Reading a minibinder interface on a sulfur carrier protein

The surface this binder covers is a stretch of beta sheet bearing aromatic and aliphatic side chains, bordered by loops and a charged helical edge. It belongs to the molybdopterin synthase sulfur carrier subunit from Synergistota, and the binder is a 68-residue miniprotein with three helices.

Target sequence: MIKVLFFASIRERTMEKETEVEGAPATMEALLRLLCTRYGPDFEAEVFDGGSLSSRLIILVNGRHIAHTGGPGTPLRDGDTVAVFPLIGGG

Starting binder sequence: SPAETAIARTFVRALRHSPGALRVVDRILRDVDDLEPPPDVRALRRAVRRVRRWLAAGRGDAFLRANQ

In silico complex, binder last:
């Protein structure tokens, strides 16, 4: 079980403040692709840009930014907490 | 704490030159406050409050220099 927290405009796409994911996605990108199937193309457009993870997001796994843990390839484990934030200034 | 500081550095780097950075941080704080308080949210809440304090005081660049 991975817990995912949504903030700011991301919450407007999911209409949920949090969700839980089973099935143990192995990486951050696998988790985000699963969430895209759950929440639809408006969520996908906020998370991915041209097939790559959007540079307008901060994503933390257990409080650590994924740029320091492998980016989209960041490994995920049962019990992890993922937090997703959109940033306005990254235009 | 090291986790709190790491989170705070991330947000200061992303927001220190953004128009409306305080509005974004205030929205994030409201969103954090309406989550149930599991232990994994407390460090985030403290970090974002610290970021808000530094942005409001105009000290985001000093924080980044001291914590490089």
């Amino acid at each position: 079980m991975i817990k995912v927290l949504f903030f700011a405009s991301i919450r407007e796409r999911t209409m949920e403040k949090e969700t839980e994911v089973e099935g143990a996605p192995a990486t951050m990108e696998a988790l985000l692709r699963l969430l895209c199937t759950r929440y639809g193309p408006d969520f996908e457009a906020e998370v991915f840009d041209g097939g790559s993870l959007s540079s307008r997001l901060i994503i933390l796994v257990n409080g650590r930014h994924i740029a320091h843990t492998g980016g989209p390839g960041t490994p995920l484990r049962d019990g992890d907490t993922v937090a997703v934030f959109p940033l306005i200034g990254g235009g | 704490s090291p986790a709190e500081t790491a989170i705070a550095r991330t947000f200061v780097r992303a927001l220190r030159h953004s128009p409306g950075a305080l509005r974004v941080v205030d929205r994030i704080l409201r969103d954090v406050d309406d989550l149930e308080p599991p232990p994994d949210v407390r460090a985030l809440r403290r970090a974002v409050r610290r970021v808000r304090r530094w942005l409001a005081a105009g000290r985001g660049d000093a924080f980044l220099r001291a914590n490089q």

All structures here are computed, so every effect on binding is a prediction, not a measurement. Each design swaps residues in the binder and is compared with the current lead, the best design so far.

Binder Asp40, in helix 3, hydrogen-bonds to target Thr81. What does Asp40Val do?

Result: Predicted affinity holds steady, and the start remains the lead. Valine rests against target Asn62 and Thr81, perhaps repaying the lost hydrogen bond with packing.

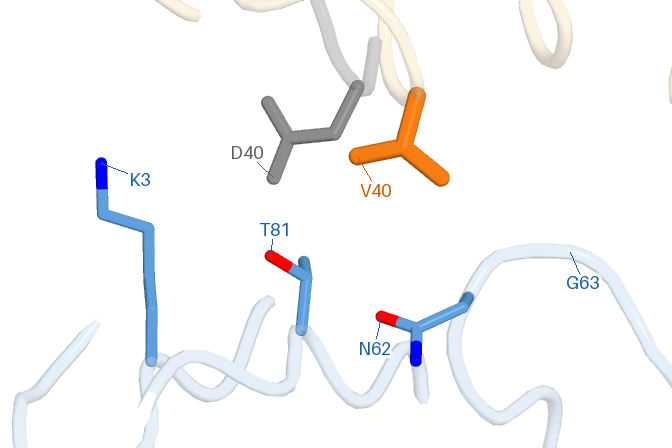
Asp40Val beside target Asn62 and Thr81, with the old side chain gray, the new one orange and target residues blue. Here and below, any dashes link polar atoms that lie close in one sampled model; the description keeps to bonds found in a majority of the models.

Binder Phe11 touches target Ile58 and Phe85, binder Leu35 touches target Leu5, Phe7 and Lys17, and binder Leu44 meets both target phenylalanines. How does Phe11Ile + Leu35Lys + Leu44Arg fare?

Result: Predicted affinity falls sharply, and no reliable bound arrangement emerges. Losing a ring while bringing charges onto a nonpolar surface is a likely cause, though the swaps cannot be judged separately.

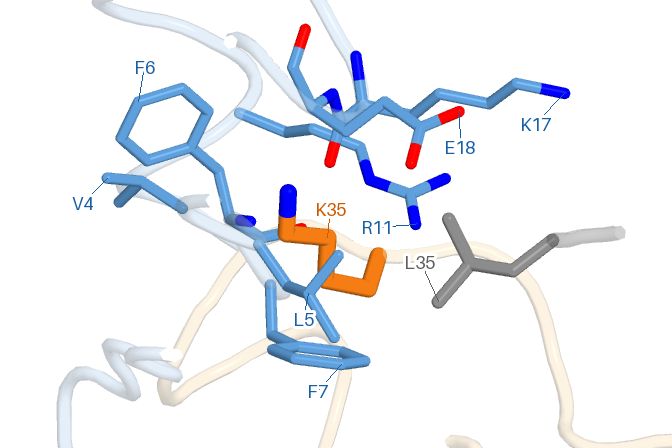
Leu35Lys laid onto the earlier design's pose, near target Leu5, Phe7 and Lys17.

Binder Val48, in helix 3, has no lasting contact with the target. What follows from Val48Phe?

Result: The swap is predicted to be helpful and enters the lead. The ring reaches target Phe85, and binder Leu15 picks up target Ile88. A larger nonpolar side chain may fill space that valine leaves open.

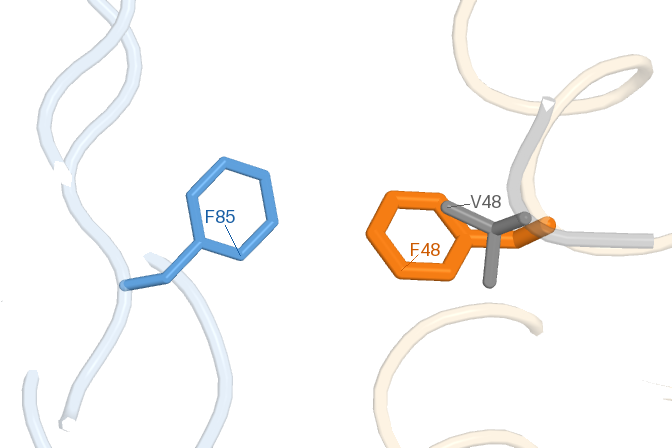
Val48Phe with target Phe85.

Binder Asp40 still hydrogen-bonds to target Thr81. What does Asp40Val do in this background?

Result: Predicted affinity rises, and the swap is kept. Valine meets target Asn62 and Thr81 just as before, so its contacts do not explain why it helps only once the binder has Phe48.

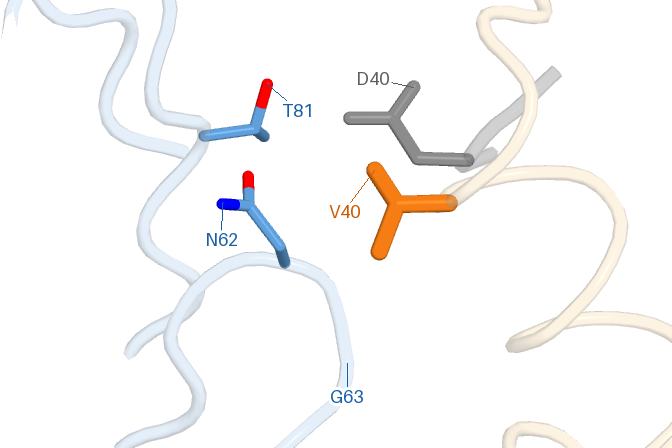
Asp40Val with target Asn62, Gly63 and Thr81.

Binder Ile7 lies against target Leu60 and Gly63. Binder Asp31 pairs with target Arg11 and hydrogen-bonds to the target backbone at Ala8, while binder Leu35 covers target Leu5 and Phe7. What about Ile7Glu + Asp31Lys + Leu35Met?

Result: The set is predicted to be very harmful, and the binder cannot be placed with confidence. Lysine may repel the target arginine, and glutamate may suit the nonpolar site poorly.

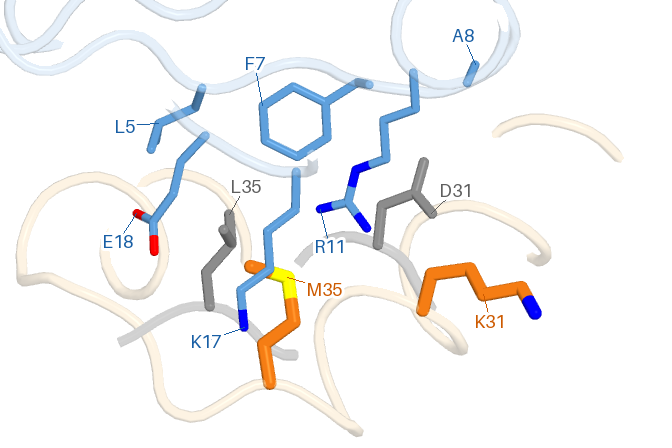
Asp31Lys + Leu35Met laid onto the earlier design's pose, near target Phe7, Arg11 and Lys17.

In the current lead, Thr10 touches target Ile58 and Ile28 touches target Phe85. Where does Thr10Met + Ile28Met take the design?

Result: Predicted affinity falls. Binder Met10 shifts to target Leu60 and His65, and binder Met28 reaches target Phe7, Phe85 and Ile88. The wider reach may not repay the cost of ordering flexible side chains.

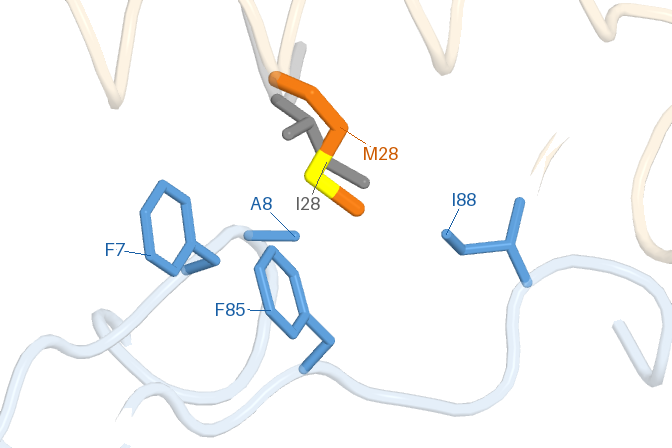
Ile28Met with target Phe7, Phe85 and Ile88.

On binder helix 2, Val24 touches target Ile88 and Val32 touches target Phe7, while Pro38 in the following loop has no regular partner. How does Val24Leu + Val32Ile + Pro38Thr compare?

Result: Predicted affinity rises greatly, and all three swaps carry forward. Binder Leu24 settles on target Pro86 and Leu87, and binder Ala14 and Leu15 also gain contact with that leucine. Binder Ile32 stays on target Phe7, which binder Leu44 leaves, and binder Thr38 remains off the interface. Better packing around target Leu87 is plausible, but no swap is tested alone.

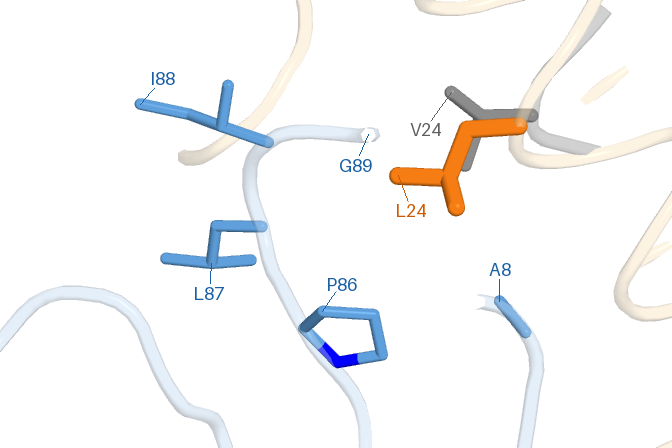
Val24Leu with target Pro86, Leu87 and Ile88.

Binder Ile7 sits on target Leu60, binder Leu15 on target Leu87, and binder Leu35 on target Leu5 and Phe7. What comes of Ile7Ala + Leu15Val + Leu35Glu?

Result: Predicted affinity falls steeply. Binder Ala7 only grazes its site, although Val15 keeps its partner. Binder Glu35 gains a salt bridge to target Arg11 but lies near the like-charged target Glu18. Lost nonpolar packing probably outweighs the new pairing.

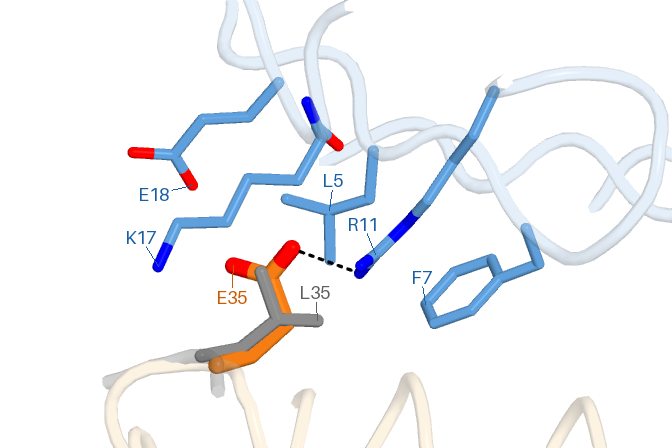
Leu35Glu with target Leu5, Phe7, Arg11 and Glu18.

Binder Ile28, Ile32 and Leu35 all meet target Phe7. What is the effect of Ile28Tyr + Ile32Val + Leu35Gln?

Result: The combination is predicted to be harmless but no better, so the lead stands. Binder Tyr28 and Gln35 hydrogen-bond to the target backbone at Pro86 and Lys17, respectively. These bonds may offset lost packing, since of the three only Val32 still touches target Phe7.

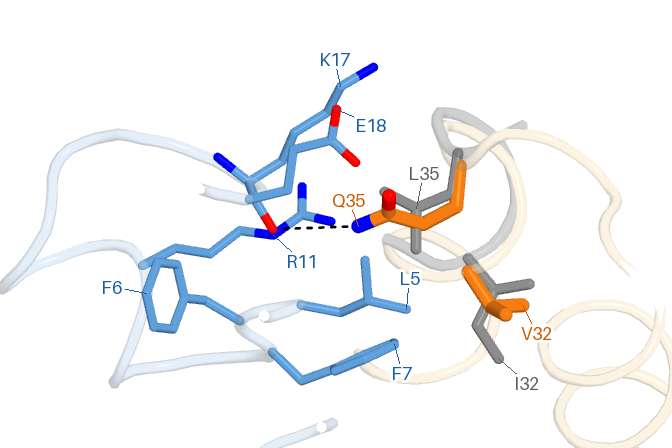
Leu35Gln + Ile32Val with target Leu5, Phe7 and Lys17.

Binder Asp31, in helix 2, engages target Phe7, Ala8 and Arg11. What happens with the longer acid of Asp31Glu?

Result: Predicted affinity is about level, and aspartate stays. Glutamate loses the salt bridge to target Arg11 but keeps the packing and the bond to the target's Ala8 backbone, suggesting that this bridge is dispensable.

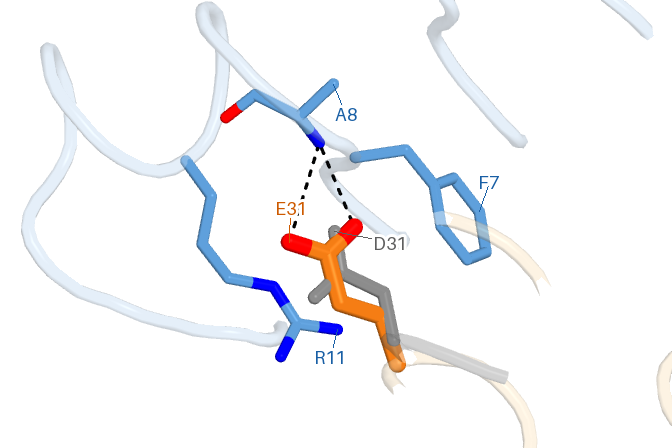
Asp31Glu with target Phe7, Ala8 and Arg11.

Binder Phe11, in helix 1, rests against target Ile58 and Phe85. How does Phe11Trp perform?

Result: It is predicted to be harmful. Tryptophan keeps both partners, but binder Thr10 loses target Ile58 and His65, and binder Ala14 loses target Leu87. The bigger ring may prop the helix away from the surface.

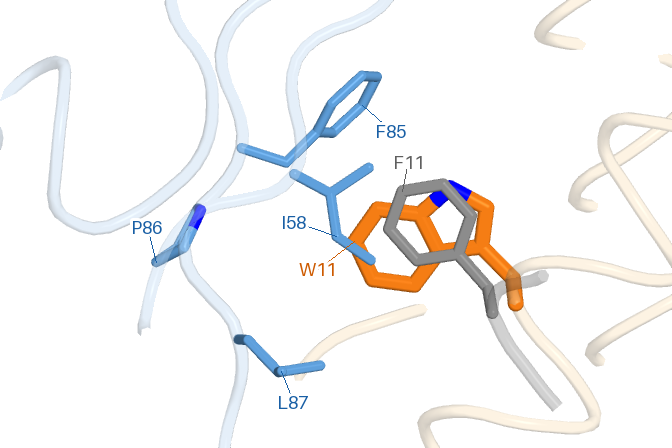
Phe11Trp with target Ile58, Phe85 and Leu87.

Binder Asp31 pairs with target Arg11, binder Leu35 covers target Leu5 and Phe7, and binder Leu44 touches target Phe85. What does Asp31His + Leu35Lys + Leu44Ile bring?

Result: Predicted affinity falls. Binder His31 keeps the hydrogen bonds without the salt bridge, and binder Ile44 adds target Leu60. Binder Lys35 pairs with target Glu18 but approaches target Arg11, so a less favorable charge balance there may contribute.

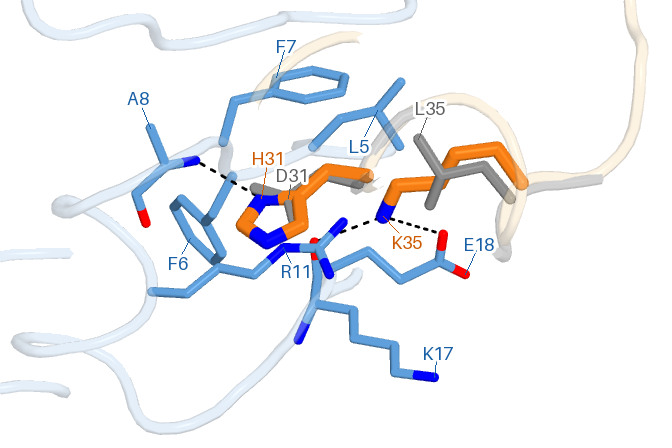
Leu35Lys + Asp31His with target Phe7, Arg11 and Glu18.

Binder Arg27, in helix 2, touches target Ala8 and hydrogen-bonds to its backbone. What if Arg27Glu reverses the charge?

Result: Predicted affinity hardly moves, and the lead keeps arginine. Glutamate still touches target Ala8 without the hydrogen bond, which apparently adds little.

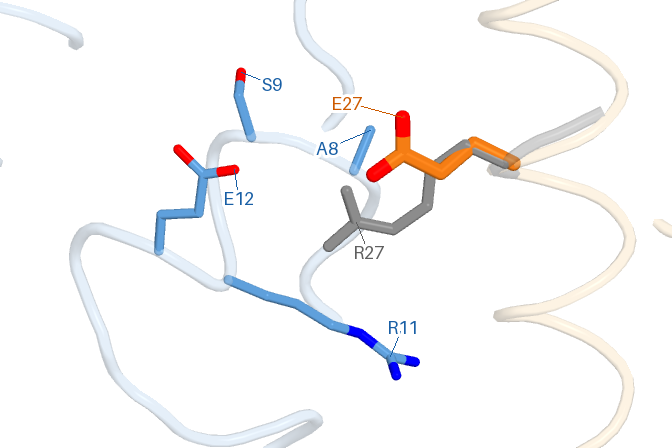
Arg27Glu with target Ala8, Arg11 and Glu12.

Neither Ala43 nor Trp54, in binder helix 3, is in steady contact with the target. How does Ala43Leu + Trp54Thr turn out?

Result: The pair is predicted to be helpful and joins the current lead. Binder Leu43 just brushes target Gly63, and binder Thr54 finds no stable partner, so the contacts leave the gain unexplained.

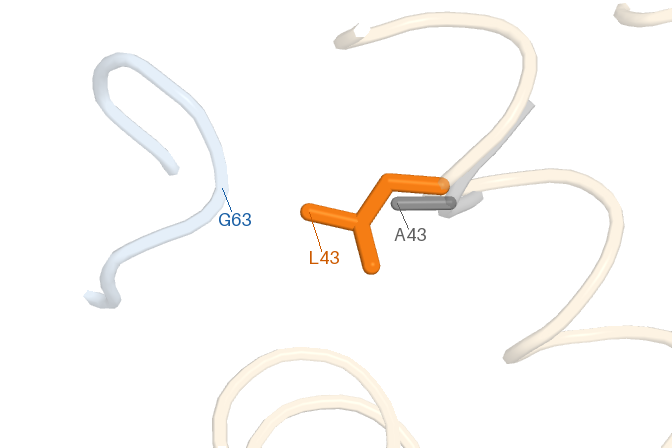
Ala43Leu with target Gly63.

The ring of binder Phe11 lies against target Ile58 and Phe85. What does adding a hydroxyl through Phe11Tyr do?

Result: Predicted affinity falls. Tyrosine keeps these partners and adds target Leu87, but its polar tip may be costly to bury among nonpolar groups.

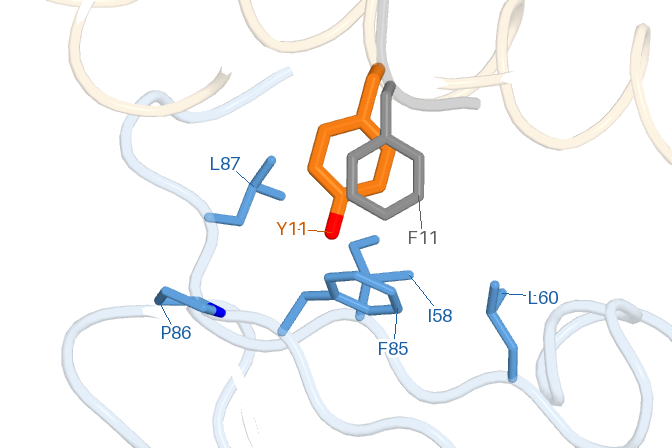
Phe11Tyr with target Ile58, Phe85 and Leu87.

Binder Phe48 leans on target Phe85. How does Phe48Met compare?

Result: The swap is predicted to be harmless, and phenylalanine stays. Methionine makes no lasting target contact, so the earlier gain over valine may reflect nonpolar bulk more than contact between rings.

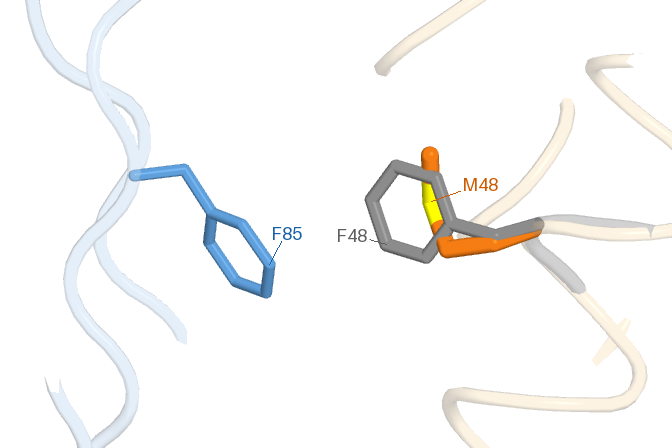
Phe48Met with target Phe85.

In the current lead, Arg27 bonds to the backbone of target Ala8 and also forms a salt bridge with target Glu12. What follows from Arg27Asn?

Result: Predicted affinity is essentially unchanged, and the lead stands. Asparagine merely skims target Ala8, again suggesting that the arginine's polar contacts are worth little.

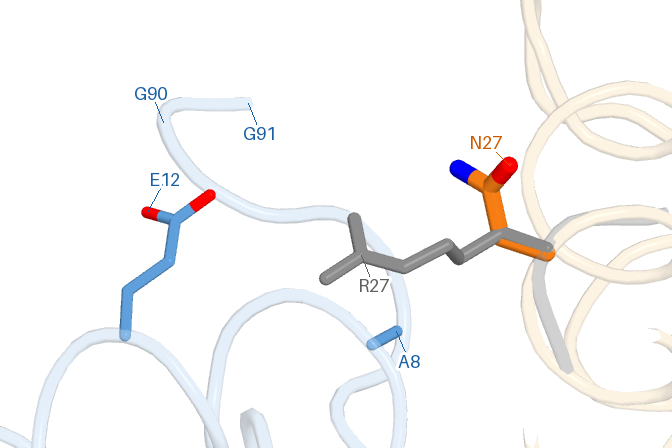
Arg27Asn with target Ala8 and Glu12.

Binder Asp34, ending helix 2, pairs with target Arg11 and bonds through its backbone to target Lys17. What about Asp34Glu?

Result: The change is predicted to be neutral and is not kept. Both interactions persist, so the site seems to accept either length of acid.

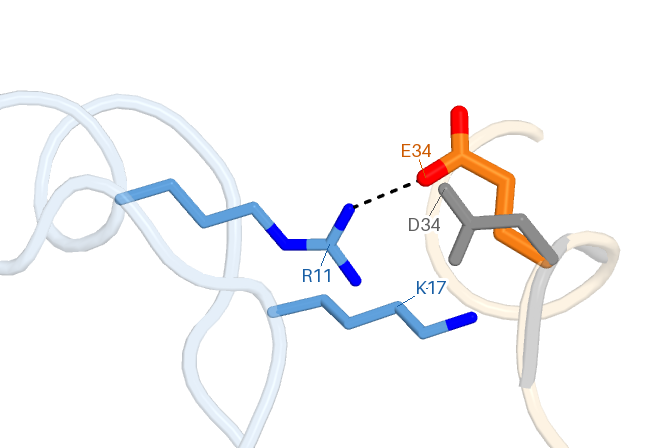
Asp34Glu with target Arg11 and Lys17.

Binder Ala14 touches target Leu87, binder Asp31 pairs with target Arg11, and binder Phe48 meets target Phe85. How does Ala14Phe + Asp31Gln + Phe48Glu fare?

Result: Predicted affinity falls a long way. Binder Phe14 adds target Ile58, binder Gln31 keeps the hydrogen bonds but not the salt bridge, and binder Glu48 scarcely reaches target Phe85. Charge in a nonpolar site or crowding along helix 1 could be responsible.

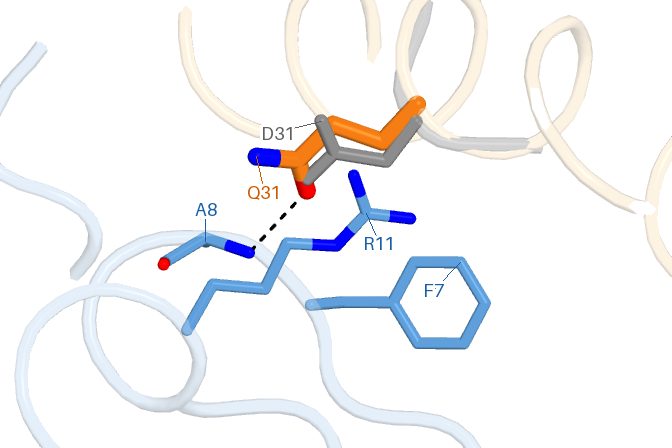
Asp31Gln with target Phe7, Ala8 and Arg11.

The best design overall carries Val24Leu + Val32Ile + Pro38Thr + Asp40Val + Ala43Leu + Val48Phe + Trp54Thr. Its predicted affinity is far above that of the start, and its interface is modeled with confidence.

Final binder sequence: SPAETAIARTFVRALRHSPGALRLVDRILRDIDDLEPTPVVRLLRRAFRRVRRTLAAGRGDAFLRANQ

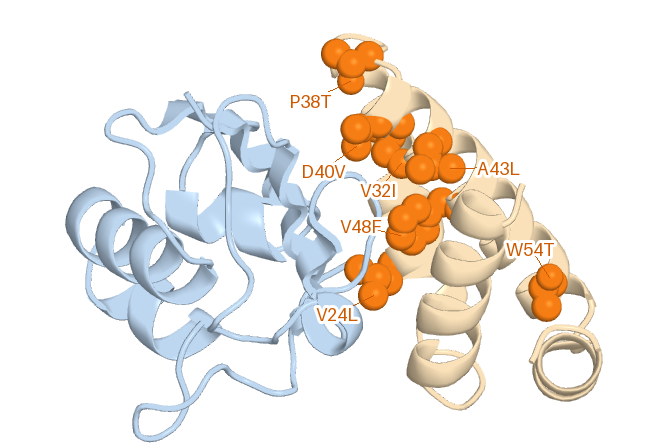
The final complex, with the target pale blue, the binder pale orange and side chains that differ from the start as orange spheres.

The predictions favor a binder that covers target Phe7, Ile58, Phe85 and Leu87 with well-fitted nonpolar side chains. On the binder, that means Phe11 in preference to tryptophan or tyrosine, a large nonpolar residue such as phenylalanine or methionine at 48, and Val40 alongside Phe48. Aliphatic residues at binder positions 7, 24, 28, 32, 35 and 44 complete the patch, though their evidence comes from combined swaps, one of which tolerates Tyr28 with Gln35. Binder Leu43 and Thr54 are favored as a pair, for reasons that remain unclear.

At the polar edge, the predictions accept either acid at binder positions 31 and 34, near target Arg11, and leave position 27 fairly free. They disfavor designs that put charges at binder positions 7, 35, 44 or 48, or give up the acid at 31, although each of those changes appears only in company with others.